The target is an ORF6C domain-containing protein from Cytobacillus praedii, and the sequence used here may be just one domain of it. The binder is a nanobody of 123 residues.

Target sequence: MVTSTLHPGEQRRIRSCISQRVYELTKNRSNSSEFYKSIHRDLKVKFNVTSYKEIDRRRILVAIKFIESWRP

Starting nanobody: QVQLVESGGGLVQAGGSLRLSCAASGSIADVDILGWYRQAPGKERELVAAIIITGSANYADSVKGRFTISRDNAKNTVYLQMNSLKPEDTAVYYCNFKNFDWDSPDLTVSDYWGKGTPVTVSS

The two are predicted to dock like this:
Amino acid sequence: MVTSTLHPGEQRRIRSCISQRVYELTKNRSNSSEFYKSIHRDLKVKFNVTSYKEIDRRRILVAIKFIESWRP
Amino acid sequence: QVQLVESGGGLVQAGGSLRLSCAASGSIADVDILGWYRQAPGKERELVAAIIITGSANYADSVKGRFTISRDNAKNTVYLQMNSLKPEDTAVYYCNFKNFDWDSPDLTVSDYWGKGTPVTVSS
């Protein structure tokens, strides 16, 4: 059985979820870059990966829920 | 290095409209976030509107329903259509492009700003 990591469309979905969540949390404040870095880092820790692209595709909905509930 | 040049600002009466343009020196098709910010005298710079790479647009509450952000990838240009302008919209408007190196361990950010275009809304 071949284990698969996120495909390009799924990678884009993750990036979009991150962007939307950071917008929700920053409410137009100028410091949003630090939030991007933090959520990206926390996602990698949660899934024990060195790149978000390495997340198992079968767990994409778990990743999305993590992003949507993420707080700094 | 990408250069951004804003245009379309000026003096307008309350209730009027303006369309701002931000011309980029390179392709905008793959830019992660395209945005407009503004800074009024004595205030901090604030986000007005942003488009993420997948096309979703986000707006500050103060401009929802009045402003529309859009882009033309063929012209490498981002627009801000500003309708029903109010004196409180008076500010210098800046365009901003953010690219993330999603392959970098710490998400390296490239952050590009225009020089700004002033908008004055008189009552």
């Amino acid at each position: 059985m071949v284990t698969s990591t996120l495909h390009p469309g799924e990678q884009r979905r993750i990036r979009s979820c991150i962007s939307q969540r950071v917008y929700e949390l920053t409410k137009n404040r100028s410091n949003s870059s630090e939030f991007y870095k933090s959520i990206h880092r926390d996602l990698k820790v949660k899934f024990n990966v060195t790149s978000y692209k390495e997340i198992d595709r079968r767990r994409i909905l778990v990743a999305i829920k993590f992003i949507e509930s993420w707080r700094p | 290095q990408v250069q951004l040049v804003e245009s379309g600002g000026g003096l307008v009466q309350a209730g009027g409209s303006l369309r701002l343009s931000c011309a980029a020196s390179g392709s905008i098709a793959d830019v992660d976030i395209l945005g407009w910010y503004r800074q009024a005298p004595g205030k901090e710079r604030e986000l007005v509107a942003a488009i993420i790479i997948t096309g979703s647009a986000n707006y500050a509450d103060s401009v929802k329903g009045r402003f529309t952000i859009s882009r033309d990838n063929a012209k490498n240009t981002v627009y801000l259509q500003m309708n029903s302008l109010k004196p409180e919209d008076t500010a210098v408007y800046y365009c901003n492009f953010k690219n993330f190196d999603w392959d970098s361990p710490d998400l390296t950010v490239s952050d590009y700003w225009g020089k700004g275009t002033p908008v004055t809304v008189s009552s």

The site is mostly helical. One stretch of the target runs from Arg12 to Tyr23, a loop carries Lys27 and Asn28, and further helical surface includes Ser33, Tyr36, Lys37, His40, Lys44, Tyr52 and Lys53. Residues are numbered sequentially along each chain, not by an antibody scheme.

All structures and binding changes described here come from computer prediction, with nothing measured in the lab. Each round is compared with the reference, the best design so far, which at first is the starting nanobody.

What does asparagine in place of Leu107, in the binder's CDR3, do? Predicted affinity is about the same, and the edit is not kept. Leucine lies against the target's Tyr36, Lys37 and His40, whereas asparagine touches only His40 and forms a hydrogen bond with it. The binder's Trp102 loses its own contact with His40, while its Lys98 and Val109 reach the target's Ser32 and Ser33. These gains and losses may roughly cancel.

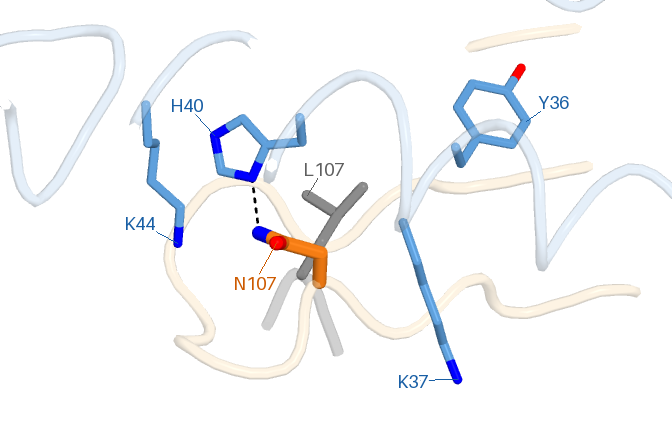
Asparagine in place of Leu107 near the target's Tyr36, Lys37, His40 and Lys44, with the old side chain gray, the new one orange and target residues blue. Throughout, dashed lines are the polar contacts of just the one model drawn; the description keeps to bonds found in a majority of the models.

How does isoleucine in place of Thr54, in CDR2, compare? It scores level with the reference, so threonine stays. Both residues rest against the target's Ser16, and isoleucine also reaches Arg12. Elsewhere the binder's Asp32 gains a salt bridge with the target's Arg15, and its Leu47 leaves Asn28. New contacts do not always add up to a predicted gain.

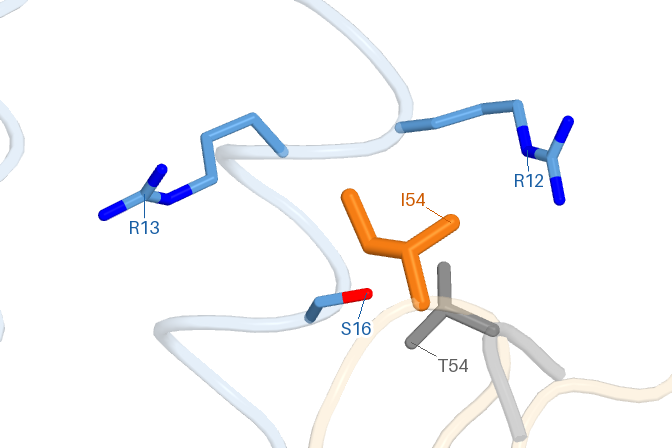
Isoleucine in place of Thr54, with the target's Arg12, Arg13 and Ser16.

What follows from serine in place of Phe100, in CDR3? Predicted affinity is lower, and the edit is dropped. The phenylalanine ring sits against the target's Tyr36, but with serine the nanobody cannot be placed reliably. A small polar side chain probably cannot replace the broad surface that one aromatic ring offers another.

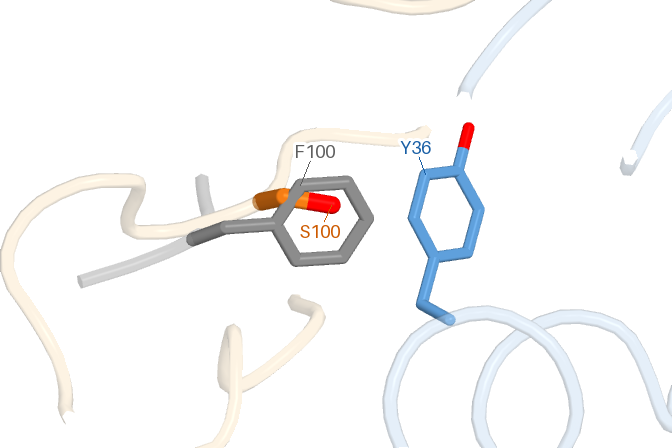
Serine in place of Phe100, with the target's Tyr36.

And alanine in place of Pro105, further along CDR3? There is no appreciable predicted change, and the reference stands. Proline only grazes the target's His40 and Lys44, while alanine makes a hydrogen bond to Lys44 through its backbone. The loop seems to tolerate losing the rigid proline ring, without profiting from it.

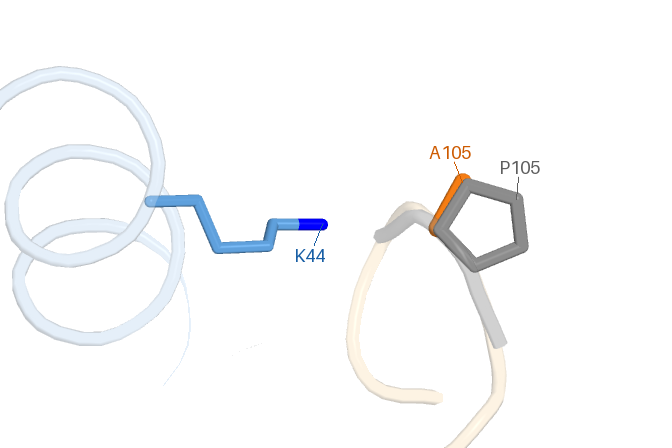
Alanine in place of Pro105, with the target's Lys44.

What about serine in place of Thr54, glutamate in place of Asp106 and isoleucine in place of Leu107, all together? The combination is computed to be unfavorable and is set aside. In the reference, Thr54 meets the target's Ser16, Asp106 brushes Lys37, and Leu107 covers Tyr36, Lys37 and His40. Each swap is chemically mild, yet the resulting complex is too uncertain to show new contacts, and no single edit can be blamed.

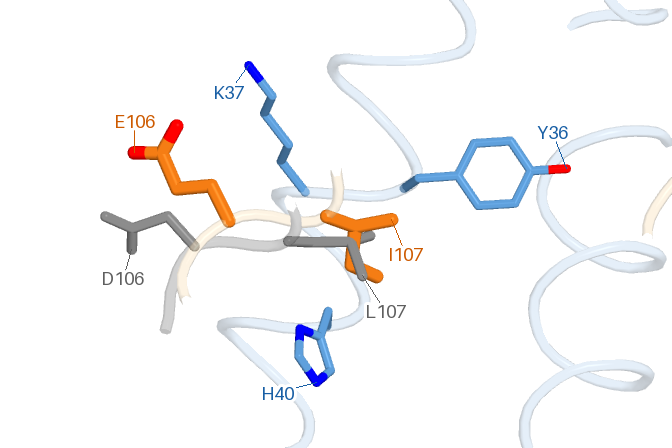
Isoleucine in place of Leu107 and glutamate in place of Asp106, with the target's Tyr36, Lys37 and His40.

How does valine in place of Leu107 fare by itself? It scores below the reference and is not kept. No dependable binding arrangement replaces the one in which leucine meets the target's Tyr36, Lys37 and His40. Valine is hydrophobic too, but it is shorter and branches next to the backbone. Since the tolerated asparagine branches at the same point as leucine, shape may matter more here than greasiness.

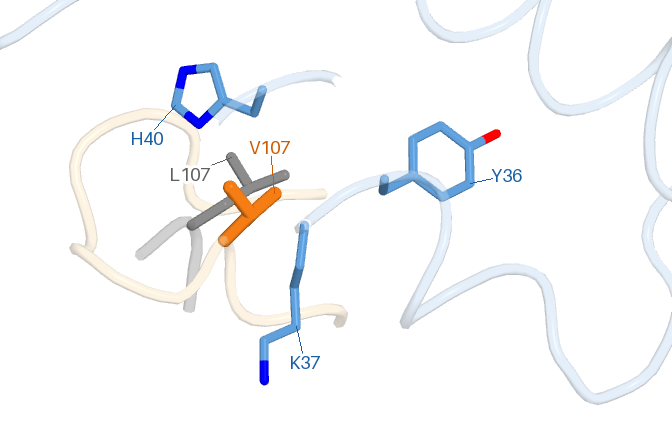
Valine in place of Leu107, with the target's Tyr36, Lys37 and His40.

What happens with proline in place of Ile52, in CDR2? Predicted affinity is higher, and this design becomes the reference. Isoleucine leans on the target's Ser19, which proline hardly reaches. The new contacts appear elsewhere: the binder's framework residue Tyr37 meets the target's Ser30, and its Val109 meets Ser33 and Lys37. Proline restricts the backbone and may change how the nanobody settles, since its own contacts do not explain the result.

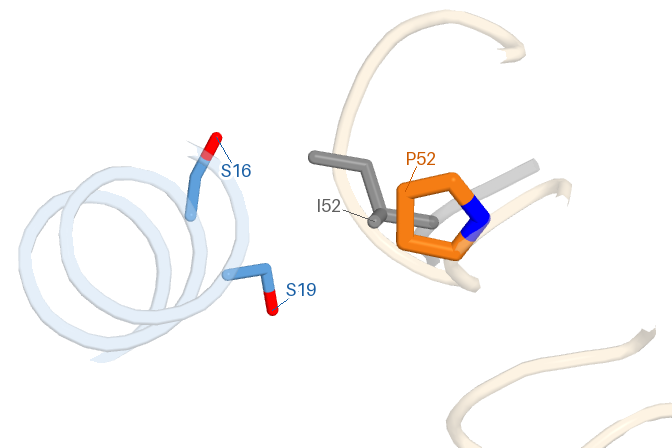
Proline in place of Ile52, with the target's Ser16 and Ser19.

With Pro52 carried forward, what comes of histidine in place of Tyr59, glutamate in place of Phe100 and glycine in place of Pro105? The result is a large predicted loss, and all three are discarded. In the reference, the backbones of Tyr59 and Pro105 form hydrogen bonds with the target's Tyr23 and Lys44 respectively, and Phe100 lies on Tyr36. The variant has no trustworthy placement. Trading that ring for a charge is a plausible cause, given the serine result, though the other edits may contribute.

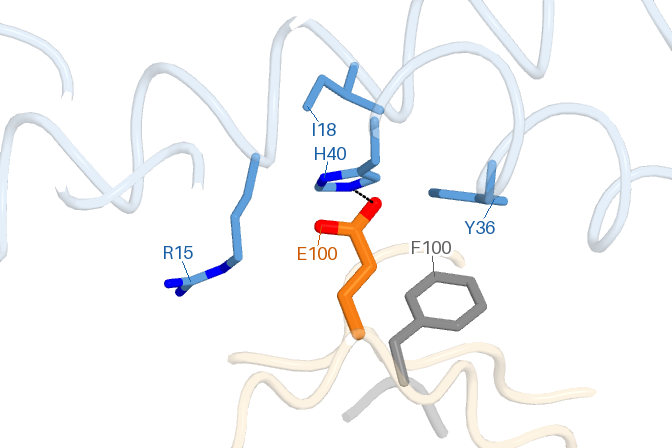
Glutamate in place of Phe100, with the target's Arg15, Ile18, Tyr36 and His40.

Where do asparagine in place of Asp32, phenylalanine in place of Trp102 and valine in place of Leu107 lead? They score far below the reference and are dropped. The binder's Asp32, in CDR1, has no consistent partner, but Trp102 nestles among the target's Arg15, Ile18, His40 and Tyr52. A smaller ring might fill that space less well, although the new complex is too doubtful to tell. Valine at 107 was already unfavorable alone, so the loss cannot be assigned to position 102.

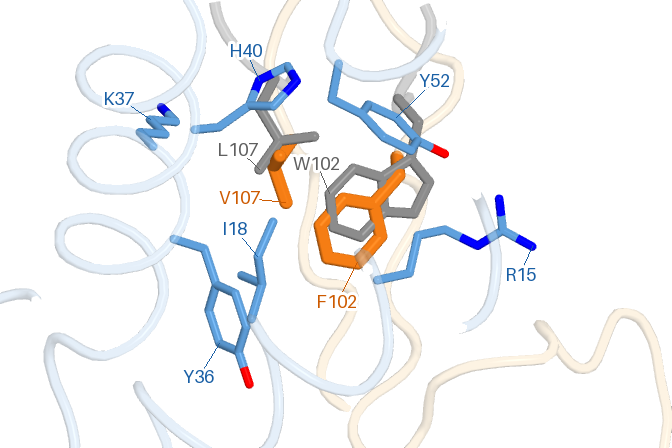
Phenylalanine in place of Trp102 and valine in place of Leu107, with the target's Arg15, Ile18, Tyr36, Lys37, His40 and Tyr52.

What does tyrosine in place of Phe100 bring? It is expected to reduce affinity, and the reference is unchanged. Tyrosine keeps the contact with the target's Tyr36 and adds a hydrogen bond to Ser33, but the whole nanobody shifts. Its Ala50 and Trp102 gain contacts with Asn28 and Tyr36, while its Tyr37, Leu47 and Val109 lose the target's Ser30, Tyr23 and Ser33. Some of the lost contacts arrived with Pro52, so the two edits may favor different orientations.

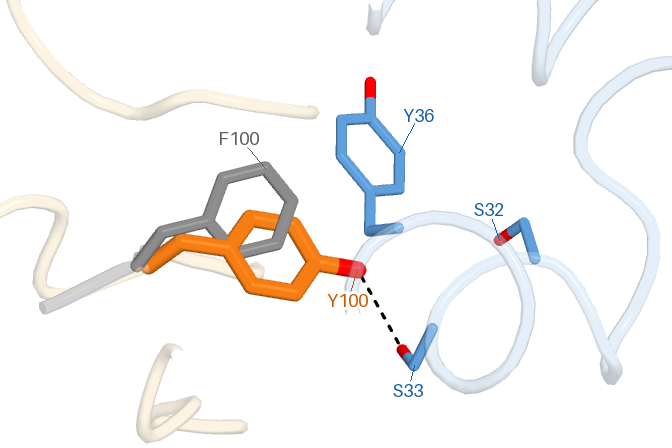
Tyrosine in place of Phe100, with the target's Ser32, Ser33 and Tyr36.

How about tyrosine in place of Phe100 along with aspartate in place of Ser104 and phenylalanine in place of Pro105? Predicted affinity is much lower, and the set is rejected. In the reference, Ser104 skims the target's His40 and Lys44, and the backbone of Pro105 bonds to Lys44. The variant cannot be positioned with confidence. Because the drop exceeds that for tyrosine alone, the added charge, the added bulk or both probably disturb this part of CDR3.

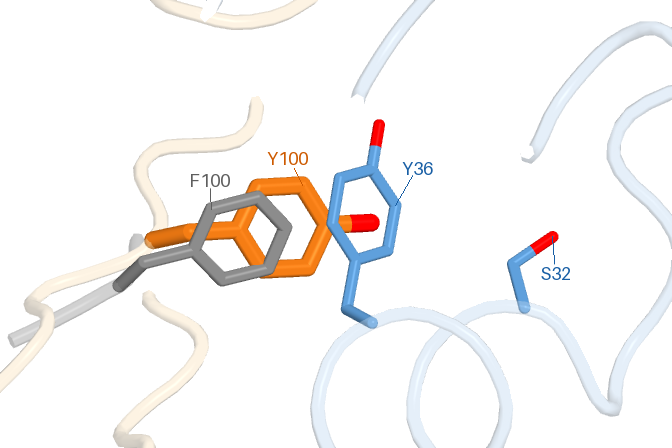
Tyrosine in place of Phe100, with the target's Ser32 and Tyr36.

What is the effect of tyrosine in place of Thr54, tyrosine in place of Pro105 and asparagine in place of Leu107? Together they are computed to be strongly unfavorable, and none is kept. The old residues engage the target's Ser16, its Lys44 and the patch around His40, respectively, and no reliable contacts can be read for the new ones. Asparagine was tolerated in the starting design, which casts suspicion on the bulky rings without isolating either.

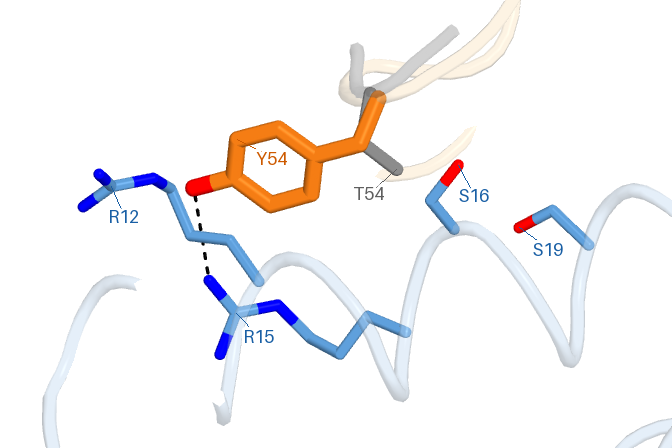
Tyrosine in place of Thr54, with the target's Arg12, Arg15, Ser16 and Ser19.

What results from glutamate in place of Ala29, isoleucine in place of Pro52 and tyrosine in place of Phe100? This is a predicted gain, and all three edits pass into the new reference. The nanobody shifts, and the restored Ile52 now lies against the target's Ser19, Gln20 and Tyr23, while Tyr100 covers Ser33 and Tyr36. The binder's Ala50 reaches Asn28, Ile53 reaches Ser16, and Thr54 forms a hydrogen bond with Gln20.

The contacts lost are those that went with tyrosine alone, but this time CDR2 fits more extensively against the target. That suggests the value of Tyr100 depends on the rest of the binder. Position 29, in CDR1, has no steady contact before or after, though glutamate could act indirectly on this lysine- and arginine-rich target. The credit belongs to the combination.

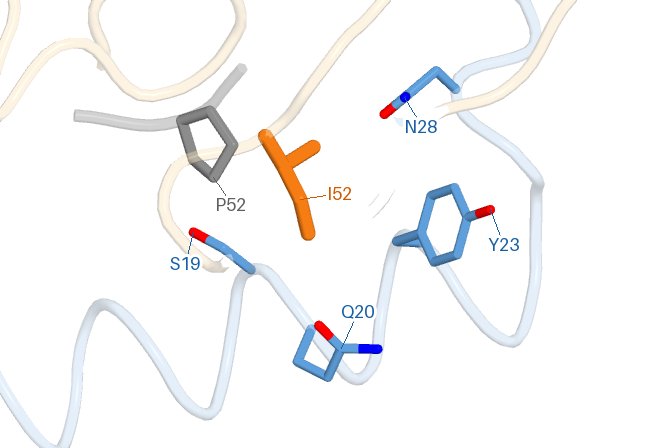
Isoleucine in place of Pro52, with the target's Ser19, Gln20, Tyr23 and Asn28.

On this reference, how does glutamate in place of Leu107 perform? It is expected to reduce affinity sharply, so leucine remains. With the target's Lys37 beside this position, a negative charge might look attractive, yet no credible complex emerges. Leucine also lies against Tyr36 and His40, where a carboxylate may have to shed water without finding a well-placed partner. The uncharged asparagine would face a smaller penalty.

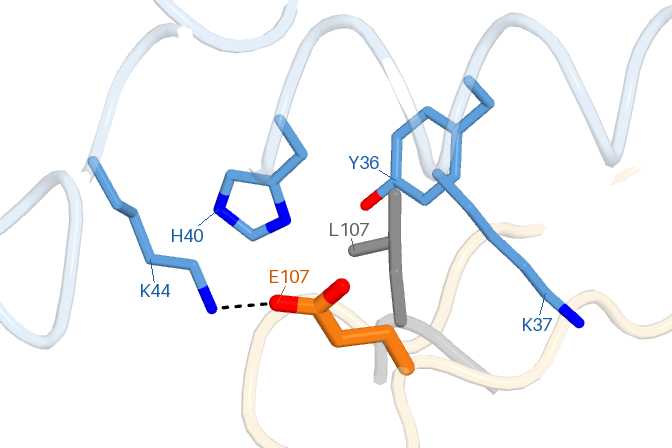
Glutamate in place of Leu107, with the target's Tyr36, Lys37, His40 and Lys44.

And glutamine in place of Trp102? Predicted affinity falls a long way, and tryptophan is retained. Its double ring now touches the target's Arg15, Ile18, Tyr36, His40 and Tyr52, whereas glutamine only brushes Lys44. The binder's Leu107 also loses Tyr36. Its Asp30 and Asp32 pick up a backbone hydrogen bond and a salt bridge with Arg15, but these apparently cannot make up for the vacated space. This single edit marks Trp102 as a likely anchor.

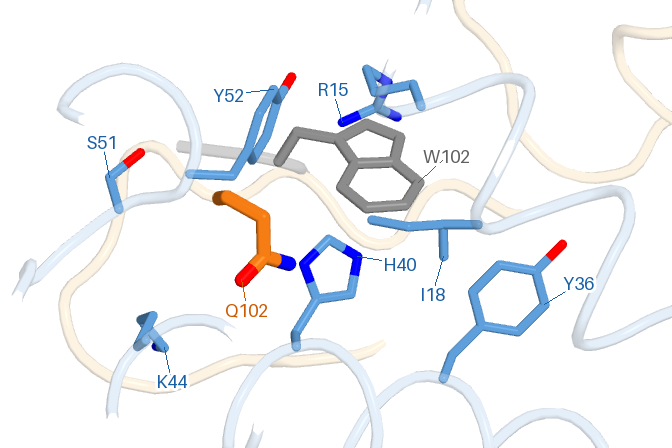
Glutamine in place of Trp102, with the target's Arg15, Ile18, Tyr36, His40, Lys44, Ser51 and Tyr52.

What do asparagine in place of Asp32, threonine in place of Tyr100 and leucine in place of Pro105 do together? They give a steep predicted loss and are not carried forward. In the reference, Asp32 lightly touches the target's Ser19 and Tyr36, Tyr100 rests on Ser33 and Tyr36, and Pro105 keeps its backbone bond to Lys44. The variant's placement is unresolved. Removing the ring at 100 fits the earlier pattern, but these edits cannot be separated.

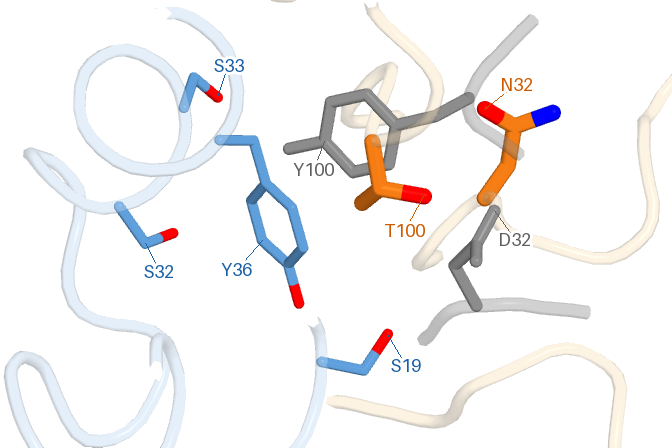
Threonine in place of Tyr100 and asparagine in place of Asp32, with the target's Ser19, Ser32, Ser33 and Tyr36.

How does aspartate in place of Ser56, in CDR2, turn out? It scores far below the reference, and serine stays. Serine forms a hydrogen bond with the target's Gln20 and sits against Tyr23, while aspartate scarcely meets Gln20. The binder's Thr54 switches its hydrogen bond from Gln20 to Ser16, its Ala57 loses a backbone bond to Tyr23, and its Ala50 leaves Asn28. A larger, charged group seems to unsettle the close fit of the whole loop.

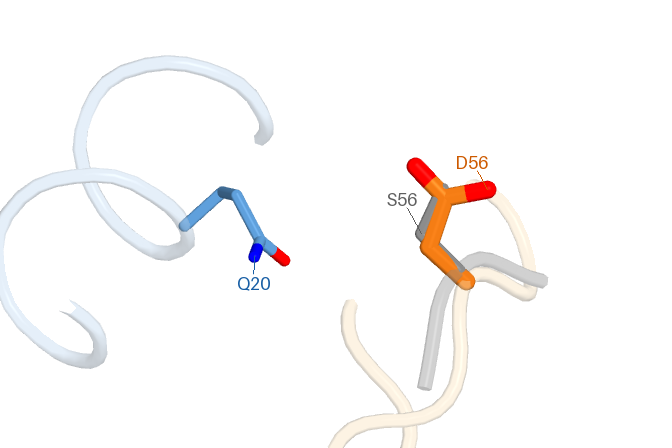
Aspartate in place of Ser56 near the target's Gln20, with the old binder laid onto the new pose.

What about tyrosine in place of Ala50, leucine in place of Ser56 and tryptophan in place of Leu107? Predicted affinity is far lower, and the reference holds. Tyr50 touches the target's Tyr23 instead of Asn28. Leu56 still meets Gln20 and Tyr23 but cannot make serine's hydrogen bond, and Trp107 trades Tyr36 and Lys37 for Tyr52 while keeping His40. The binder's Ile52 and Thr54 lose their contact and bond with Gln20, and Ile53 leaves Ser16. The combined bulk may push CDR2 out of position.

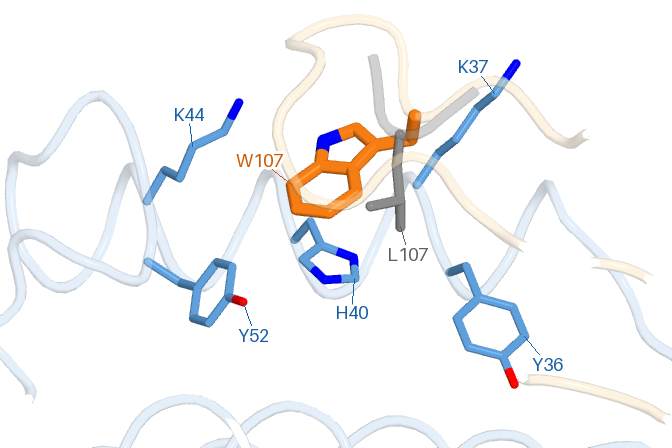
Tryptophan in place of Leu107, with the target's Tyr36, Lys37, His40, Lys44 and Tyr52.

What does methionine in place of Tyr100 do? It is computed to be highly unfavorable and is not adopted. Methionine still touches the target's Tyr36 but gives up Ser33, and the nanobody shifts. The binder's Thr54 and Ser56 both lose their hydrogen bonds to Gln20, despite new contacts with Tyr23 and Ser32 elsewhere. A flexible hydrophobic chain seems unable to hold the orientation that the ring supports, so an edit in CDR3 is felt in CDR2.

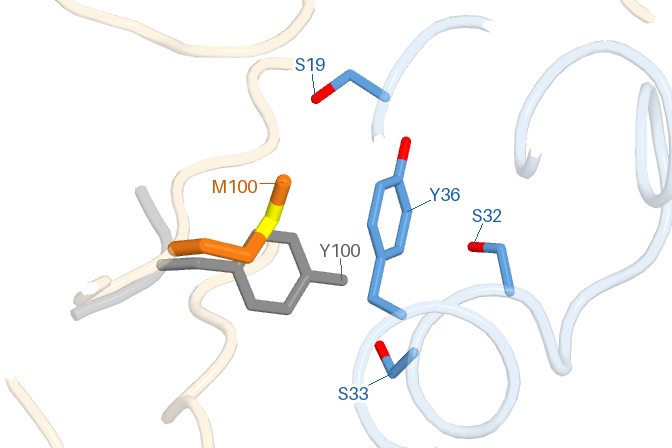
Methionine in place of Tyr100, with the target's Ser19, Ser32, Ser33 and Tyr36.

The best design overall is therefore the one from the round that combined Glu29, the restored Ile52 and Tyr100. It differs from the start only at positions 29 and 100, yet its predicted affinity is far higher and its interface is modelled with confidence.

Final nanobody: QVQLVESGGGLVQAGGSLRLSCAASGSIEDVDILGWYRQAPGKERELVAAIIITGSANYADSVKGRFTISRDNAKNTVYLQMNSLKPEDTAVYYCNFKNYDWDSPDLTVSDYWGKGTPVTVSS

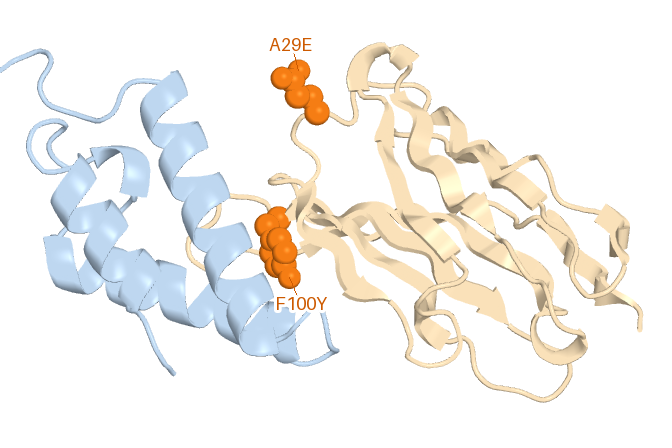
The final complex, with the target pale blue, the binder pale orange and the side chains that differ from the start as orange spheres.

Against this target, the predictions favor a binder that engages with both CDR3 and CDR2. In CDR3, they favor tryptophan at 102 among the target's Arg15, Ile18, Tyr36, His40 and Tyr52, and an aromatic ring at 100 against Tyr36, with tyrosine preferred in the company of Glu29 and Ile52. Position 107 suits leucine, or perhaps an uncharged residue of similar shape. The binder's Asp103 pairs with the target's Lys53, though it was never varied, and the backbone at 105 bonds to Lys44.

In CDR2, the favored arrangement has hydrophobic Ile52 and Ile53 along the target's helix from Ser16 to Tyr23, with the small hydroxyl side chains of Thr54 and Ser56 bonding to Gln20. The backbone of Ala57 bonds to Tyr23, and Asn58 holds the loop at Lys27 and Asn28. The predictions argue against losing the rings at 100 or 102, valine at 107, negative charge at 56 or 107, and adding several bulky side chains at once.